# Reshaping a Nanobody Surface Against an Excisionase

## The starting design and how it sits

The target is an excisionase from Leptotrichiaceae; excisionases are small DNA-binding proteins that help mobile DNA leave a genome. The binder is a nanobody, a single antibody domain that recognizes its target mainly through three loops, CDR1, CDR2 and CDR3. No binding experiment informs this chapter: the structures and the effects of every mutation are computed.

Target sequence: MKITLTVKEAAEFTKLGEQQIRVGLQRKILPFGIAIGKPSKTRKDFIVYRYHIPIKKVEDYMGIKYDDYLKNIV

Starting nanobody sequence: QVQLVESGGGSVQAGGSLRLSCAASGSISSINAMGWFRQAPGKEREGVAALFPRFGITYYADSVKGRFTVSLDNAKNTVYLQMNSLKPEDTALYYCAARSRKGPGWNRADFYDYWGQGTQVTVSA

The predicted pose of the binder on its target:
Amino acid sequence: MKITLTVKEAAEFTKLGEQQIRVGLQRKILPFGIAIGKPSKTRKDFIVYRYHIPIKKVEDYMGIKYDDYLKNIV
Amino acid sequence: QVQLVESGGGSVQAGGSLRLSCAASGSISSINAMGWFRQAPGKEREGVAALFPRFGITYYADSVKGRFTVSLDNAKNTVYLQMNSLKPEDTALYYCAARSRKGPGWNRADFYDYWGQGTQVTVSA
Repeated sequence: MKITLTVKEAAEFTKLGEQQIRVGLQRKILPFGIAIGKPSKTRKDFIVYRYHIPIKKVEDYMGIKYDDYLKNIV
Repeated sequence: QVQLVESGGGSVQAGGSLRLSCAASGSISSINAMGWFRQAPGKEREGVAALFPRFGITYYADSVKGRFTVSLDNAKNTVYLQMNSLKPEDTALYYCAARSRKGPGWNRADFYDYWGQGTQVTVSA
């Protein structure tokens, strides 16, 4: 059972840009997920981000069920 | 700034049909959903149908599924509610509504930013 979306999947569903989602989650502007930052092991002063995007939170944001969206894309 | 103007209400006998229209004007590019709500005397306002134009997805209250159809004419910026097999229980003041913000549920009136003045539908037995 799918519980979360990748940034790419969320961008496709929401019709936002992938970078818009990454920045929006990092800055806590978007309400449907979190960005988890860790210092890079190989690049000084660089933060590597991972994203957690629950499908239910994206559905609440959109007002549309993800399954309904999937049935209507071609 | 979106303006909504409903039309097409009236009186009909049970089993009949009506088509409601809702012409939208103003900043309509910001609308993410349009829908129909209704309120009968002494009852709570309830969601009837909604359309999410960007996705082509529609939702309906269980009480109207198979009888009502919501549609959009993009050229006229007009949303329609085709009401078939009408019942006395469908008697109500029908409101067109539009929303430009995000939020849960298709039928939550508090997430609809723009409202028409309503059009009366009366279905006699």

Residues are counted sequentially along each chain, not by an antibody numbering scheme. The modelled site on the target combines helical residues (Phe13, Thr14, Asp60, Tyr61, Met62, Asp68, Tyr69 and Asn72) with loop residues (Lys15, Gly63, Ile64 and Lys65). It is therefore a mixed surface, with greasy and aromatic patches beside charged groups and exposed backbone.

The nanobody covers it with two loops. In CDR2, Phe52 rests against target Gly63 and Ile64, Arg54 against Lys15, and Phe55 against Lys15, Met62, Ile64 and Tyr69. Ile57 meets Asp68 and Asn72, while the Tyr59 side chain hydrogen-bonds to Asp68 and to the backbone of Lys65. In CDR3, Lys102 lies on Tyr61, Gly103 pairs backbone to backbone with Tyr61 and Gly63, and Pro104 touches Asp60.

Each round below changes the parent, the best design up to that point.

## Round 1: Phe55Tyr

Phe55Tyr, in CDR2, is predicted to bind more tightly than the starting design. Phe55 already packs against target Lys15, Met62, Ile64 and Tyr69. Tyr55 keeps all four contacts, adds Phe13, and hydrogen-bonds through its side chain to the backbone of Phe13 and Thr14. The likely benefit is a polar hydroxyl gained without losing the aromatic ring. This design becomes the parent.

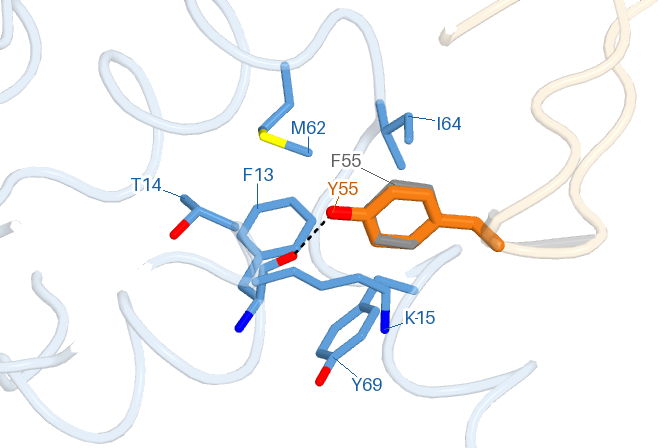
Phe55Tyr, with the old side chain in gray, the new one in orange and target residues Phe13, Thr14, Lys15, Met62, Ile64 and Tyr69 in blue. These views use one predicted model apiece and draw its polar contacts as dashes; the discussion ignores those that don't recur across predictions.

## Round 2: Pro104Tyr

Pro104Tyr, in CDR3, is predicted to bind far worse than the parent. Pro104 makes a small contact with target Asp60. With tyrosine there, the model no longer places the residue confidently, so no replacement contact can be read. The much larger side chain may simply be hard to fit at this spot. The parent is unchanged.

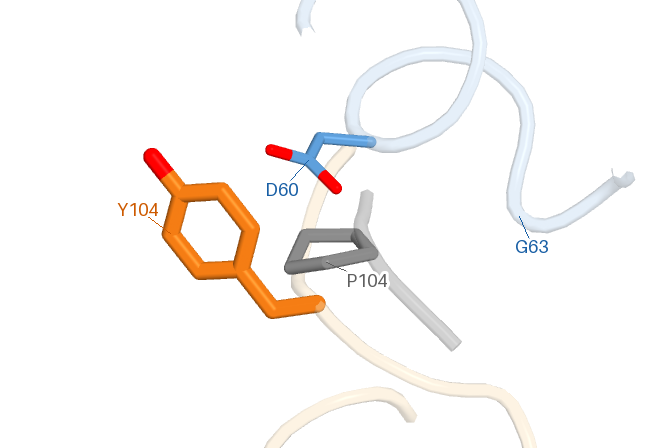
Pro104Tyr beside target residues Asp60 and Gly63.

## Round 3: Gly103Ser

Gly103Ser, one position earlier in CDR3, is computed to be strongly unfavorable. Gly103 has no side chain and meets the target through backbone hydrogen bonds to Tyr61 and Gly63. Serine leaves no dependable pose in which those bonds can be seen. Even a small side chain may be too much where the two backbones run so close. The mutation is not carried forward.

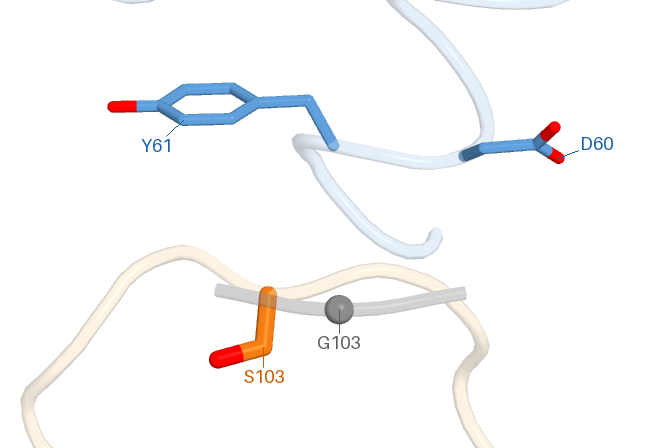
Gly103Ser beside target residues Asp60 and Tyr61.

## Round 4: Gly103Asn

For Gly103Asn, at the same position, the predicted effect is again strongly negative. The parent's backbone pairing with target Tyr61 and Gly63 is no longer confidently modelled. Asparagine is polar and could in principle form hydrogen bonds of its own, but it is also bulkier than glycine, and that added size is the probable problem. Gly103 stays.

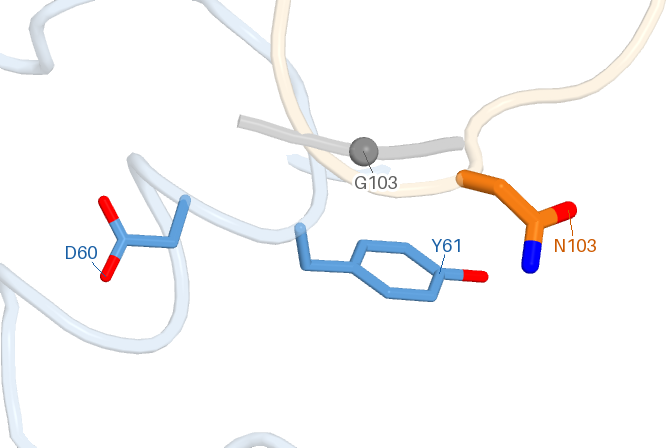
Gly103Asn beside target residues Asp60 and Tyr61.

## Round 5: Lys102Pro

Lys102Pro, in CDR3, is predicted to stabilize the complex relative to the parent. Both lysine and proline pack on target Tyr61, so the partner is the same and only the character of the contact differs. A compact, uncharged side chain may suit the aromatic ring better than a long charged one. There is a modelled cost, since neighboring Pro104 loses its packing on Asp60. Pro102 joins Tyr55 in the new parent.

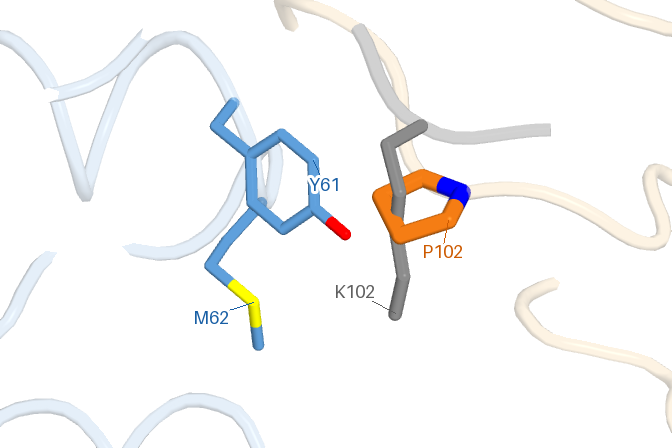
Lys102Pro beside target residues Tyr61 and Met62.

## Round 6: Arg99Leu and Pro102Phe

The CDR3 pair Arg99Leu and Pro102Phe is predicted to bind worse than the parent. Phe102 retains the contact with target Tyr61 and adds Met62. Against that, Arg99 had hydrogen-bonded through its side chain to the backbone of Met62, and Leu99 holds no lasting contact. Backbone hydrogen bonds from Tyr55 and Gly56 to Asn72 disappear as well. Leucine cannot make the polar contact that arginine made, which may contribute, but the two mutations were not separated. The parent stands.

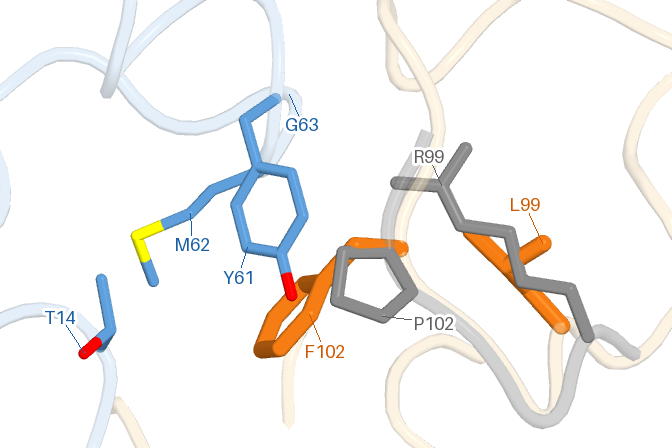
Arg99Leu and Pro102Phe beside target residues Thr14, Tyr61, Met62 and Gly63.

## Round 7: Pro102Asn and Gly103Ser

Together, Pro102Asn and Gly103Ser are predicted to destabilize the complex severely. Asn102 packs on target Tyr61 and Met62, one more residue than Pro102 reached. Ser103, however, has only fleeting contacts where Gly103 had its backbone hydrogen bonds to Tyr61 and Gly63. Elsewhere, Tyr55 loses its packing on Phe13 and Arg99 its hydrogen bond to the Met62 backbone. Gly103Ser was also strongly unfavorable alone, in the earlier parent, so it is a plausible contributor; the share owed to Asn102 is unknown. Neither mutation is kept.

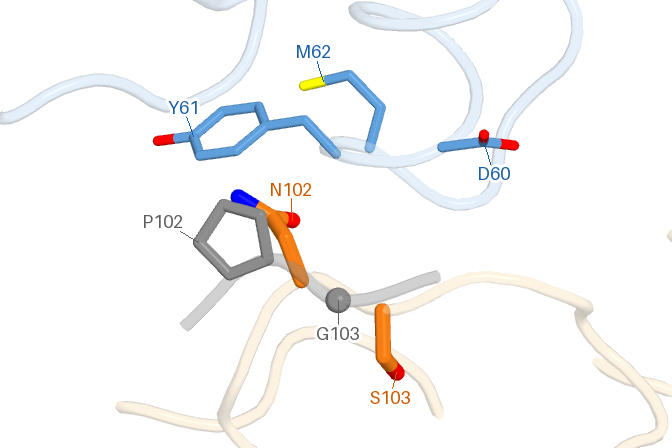
Pro102Asn and Gly103Ser beside target residues Asp60, Tyr61 and Met62.

## Round 8: Phe52Met and Arg54Lys

Phe52Met and Arg54Lys, both in CDR2, are predicted to bind much more weakly as a pair. In the parent, Phe52 packs on target Ile64 and Arg54 on Lys15. Neither replacement is placed with confidence. Methionine is still hydrophobic and lysine still positively charged, so the loss is not obvious from the chemistry, and the contacts do not show which change matters more. The parent remains.

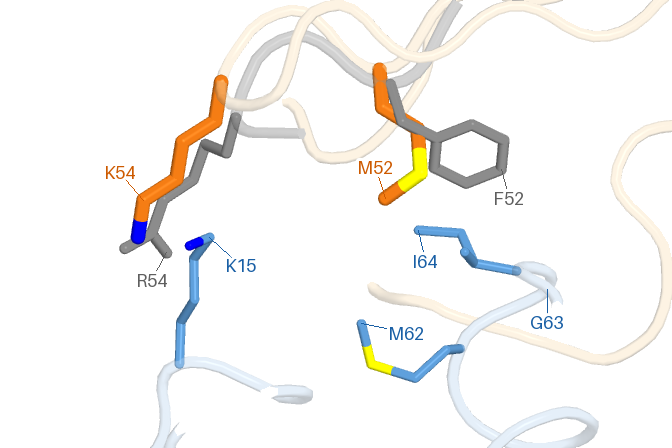
Phe52Met and Arg54Lys, laid onto the earlier design's pose, beside target residues Lys15, Met62, Gly63 and Ile64.

## Round 9: Ile28Thr

Ile28Thr, in CDR1, is predicted to leave binding about the same. Neither isoleucine nor threonine holds a stable contact with the target, so exchanging a greasy side chain for a more polar one has little at the interface to disturb. Ile28 is retained.

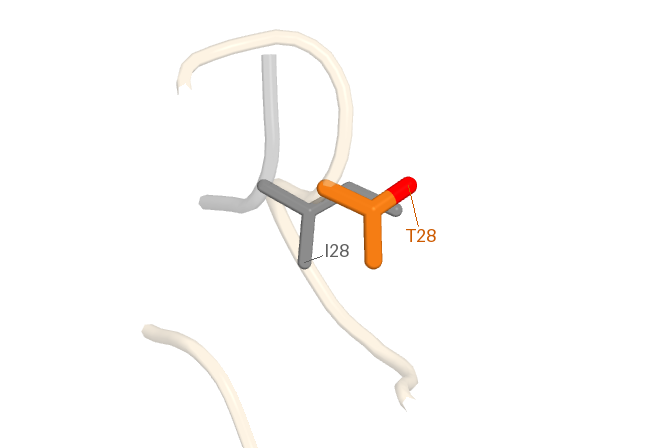
Ile28Thr, with no target residue close enough to be drawn.

## Round 10: Ala109Glu

Ala109Glu, late in CDR3, is computed to be neither favorable nor unfavorable to any clear degree. It introduces a negative charge, yet neither alanine nor glutamate has a steady partner on the target. Distance from the interface probably explains the muted effect. The parent keeps Ala109.

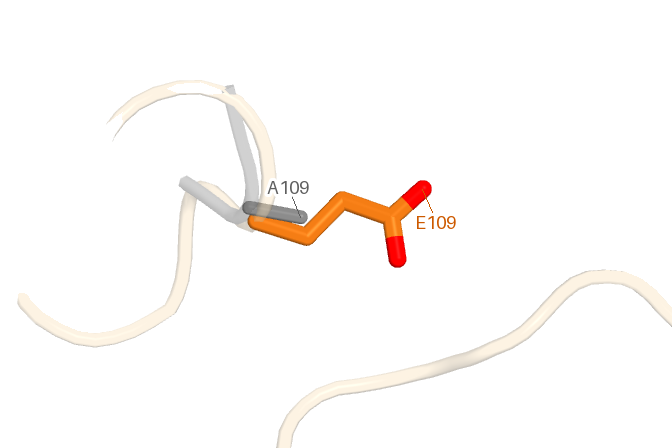
Ala109Glu, with no target residue close enough to be drawn.

## Round 11: Phe52Tyr and Gly103Pro

Phe52Tyr in CDR2 and Gly103Pro in CDR3 are together predicted to bind far worse. The parent's packing of Phe52 on target Ile64, and its Gly103 backbone bonds to Tyr61 and Gly63, both give way to positions the model cannot fix confidently. Proline lacks the backbone N–H that most residues can offer to a hydrogen bond, which may hurt at position 103. What Tyr52 does by itself remains untested. Both mutations are dropped.

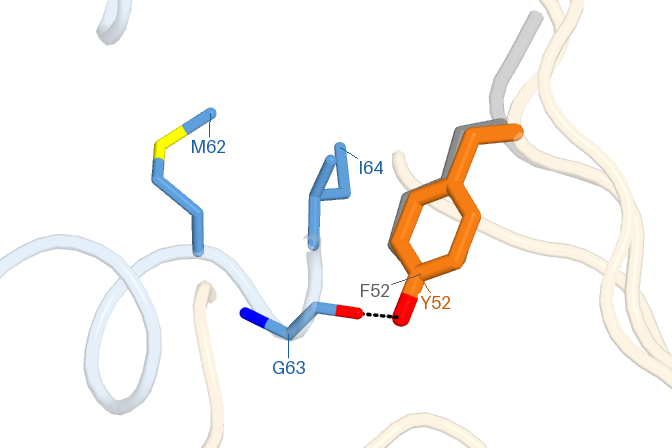
Phe52Tyr, from the Phe52Tyr and Gly103Pro variant, beside target residues Met62, Gly63 and Ile64.

## Round 12: Tyr55Thr and Pro104Ser

With Tyr55Thr in CDR2 and Pro104Ser in CDR3, the predicted effect is strongly negative. Tyr55 is busy in the parent: it packs on target Phe13, Lys15, Met62, Ile64 and Tyr69, its side chain hydrogen-bonds to the backbone of Phe13 and Thr14, and its own backbone bonds to Asn72. Pro104 makes only slight contacts. Threonine keeps a hydroxyl but lacks the aromatic ring, a likely handicap, although the pair cannot be divided and neither new residue is confidently posed. The parent holds.

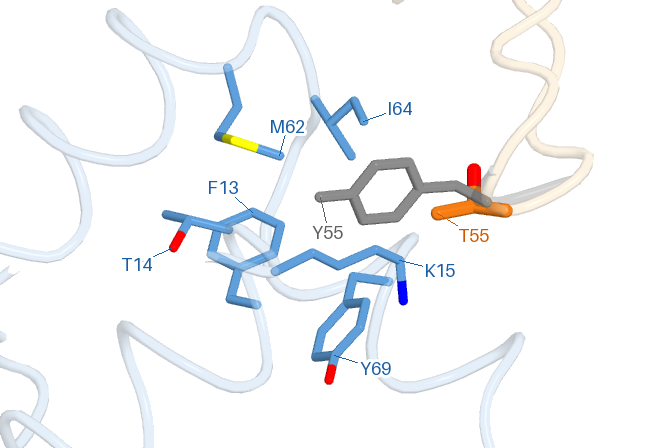
Tyr55Thr, from the Tyr55Thr and Pro104Ser variant, laid onto the earlier design's pose beside target residues Phe13, Thr14, Lys15, Met62, Ile64 and Tyr69.

## Round 13: Met34Tyr

Met34Tyr, in CDR1, is predicted to bind about as well as the parent. The new side chain is aromatic and carries a hydroxyl, but like methionine it finds no steady contact with the target. Useful chemistry seems to count for little out of reach of a partner. Met34 stays.

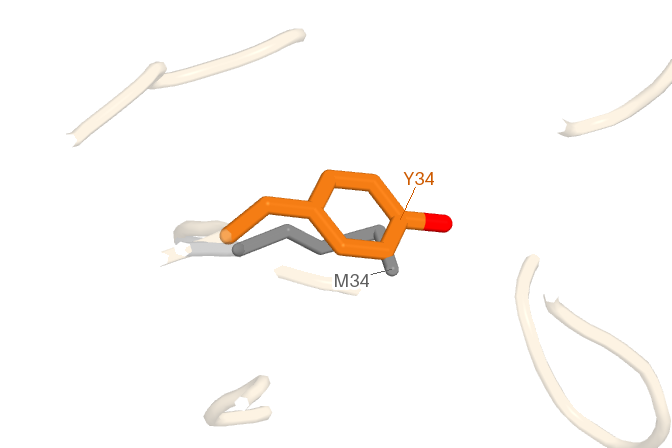
Met34Tyr, with no target residue close enough to be drawn.

## Round 14: Tyr59Phe

Tyr59Phe, in CDR2, is predicted to destabilize the complex greatly. Tyr59 packs on target Ile64 and Asp68, and its side chain hydrogen-bonds to Asp68 and to the backbone of Lys65. Phenylalanine preserves the ring but removes the hydroxyl, so it cannot make those side-chain hydrogen bonds, and it has no reliable modelled placement. Losing them is the likeliest reason for the drop. Tyr59 is retained.

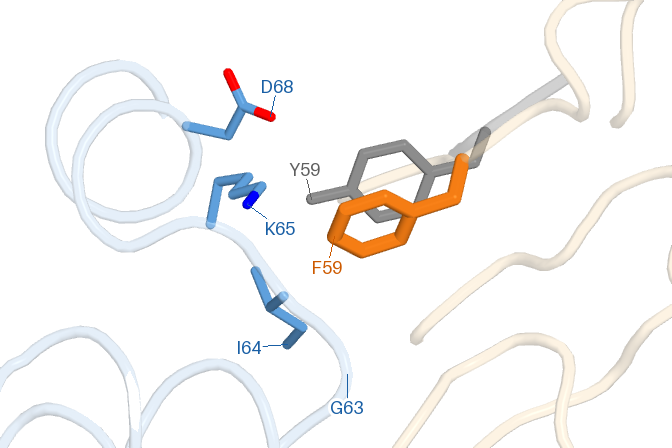
Tyr59Phe beside target residues Gly63, Ile64, Lys65 and Asp68.

## Round 15: Phe52Asn

Phe52Asn, in CDR2, is computed to be very unfavorable. The parent's Phe52 packs on target Ile64, a hydrophobic partner. Asparagine is smaller and polar, a poor substitute for that greasy contact, and the model offers no trustworthy pose for it. Phe52 stays in the parent.

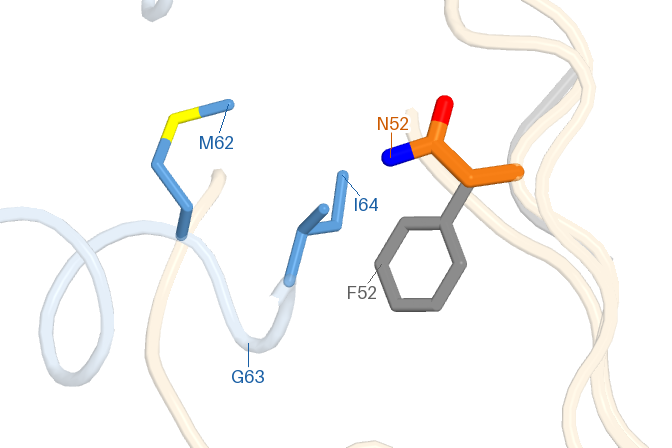
Phe52Asn, laid onto the earlier design's pose, beside target residues Met62, Gly63 and Ile64.

## Round 16: Pro102Leu and Gly103Leu

Pro102Leu and Gly103Leu, neighbors in CDR3, are predicted to bind much more weakly together. Pro102 had packed on target Tyr61, and Gly103 had paired with the backbone of Tyr61 and Gly63; neither leucine is confidently positioned. Leucine's bulk at position 103 is a reasonable suspect, but this round cannot isolate it from the change at 102. The parent is unaltered.

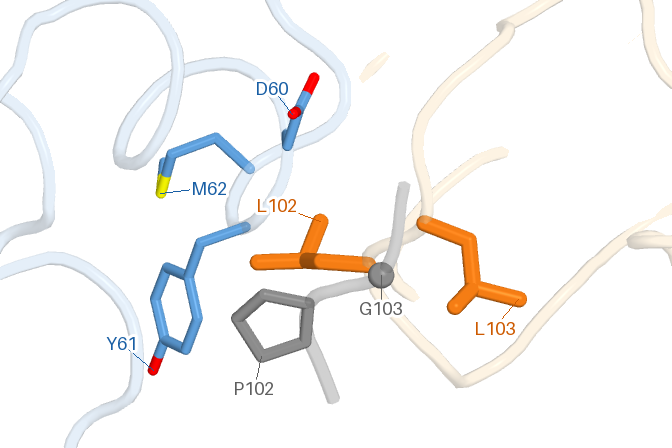
Pro102Leu and Gly103Leu beside target residues Asp60, Tyr61 and Met62.

## Round 17: Gly103Lys

Gly103Lys, a single change in CDR3, is predicted to bind far worse. Once more the starting point is glycine's backbone pairing with target Tyr61 and Gly63, and once more no confident arrangement replaces it. Lysine might be expected to welcome nearby Asp60, but any such attraction does not rescue the design, perhaps because the side chain is too large for the space. Gly103 remains.

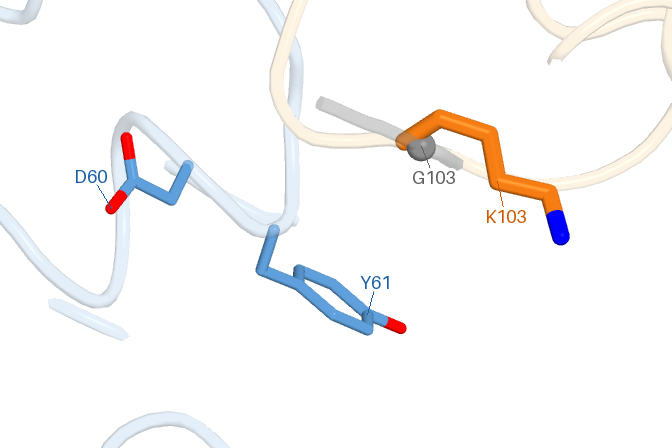
Gly103Lys, laid onto the earlier design's pose, beside target residues Asp60 and Tyr61.

## Round 18: Asn32Tyr and Arg101Ala

Asn32Tyr in CDR1 and Arg101Ala in CDR3 are together predicted to bind more tightly than the parent. Asn32 had no steady contact; Tyr32 packs on target Met62 and hydrogen-bonds through its side chain to the Met62 backbone. Phe52 also gains packing on Gly63, while Arg99 gives up its hydrogen bond to the Met62 backbone. Position 101 touches nothing steadily before or after. The new tyrosine contacts offer a plausible explanation, but the pair was not split, so Arg101Ala may also play a part. Both mutations enter the parent.

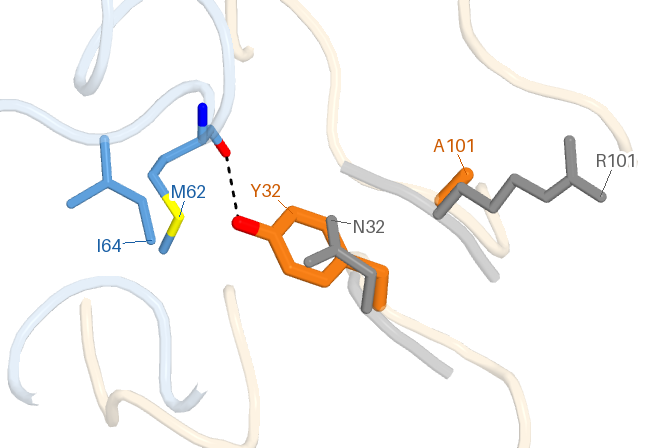
Asn32Tyr and Arg101Ala beside target residues Met62 and Ile64.

## The final design

The design from Round 18 is the overall best. It combines Phe55Tyr, Lys102Pro, Asn32Tyr and Arg101Ala, and is predicted to bind far better than the starting nanobody, with moderate confidence in its modelled interface.

Final nanobody sequence: QVQLVESGGGSVQAGGSLRLSCAASGSISSIYAMGWFRQAPGKEREGVAALFPRYGITYYADSVKGRFTVSLDNAKNTVYLQMNSLKPEDTALYYCAARSAPGPGWNRADFYDYWGQGTQVTVSA

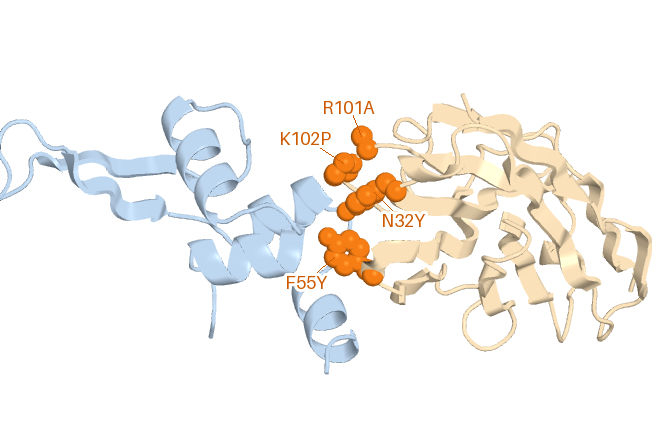
The whole final complex, with the target in pale blue, the binder in pale orange and the side chains that differ from the start as orange spheres.

## What this target wants from a binder

The predictions favor a CDR2 that brings aromatic rings to the target, with hydroxyls where backbone or acidic partners await. Position 55 is best served by tyrosine, which spans Phe13, Lys15, Met62, Ile64 and Tyr69 and hydrogen-bonds to backbone. Position 59 also needs tyrosine's hydroxyl, for Asp68 and the Lys65 backbone. Position 52 favors phenylalanine against Gly63 and Ile64; asparagine fares badly there alone, while methionine and tyrosine were tried only alongside other changes.

In CDR3, position 103 calls for glycine. Serine, asparagine and lysine are each strongly unfavorable alone, and the variants carrying proline or leucine there also do badly. Next to it, proline at 102 is preferred to lysine against Tyr61; other residues there came only in combinations. Tyrosine at 104 is best avoided, and serine there remains unresolved.

In CDR1, tyrosine at 32 is a promising way to reach Met62, though its benefit is not separated from that of alanine at 101. Single changes at 28, 34 and 109, away from steady contact, make little predicted difference. The broad advice is to keep the close backbone pairing unobstructed, match polar groups to available partners, and avoid trading aromatic contacts for small polar side chains.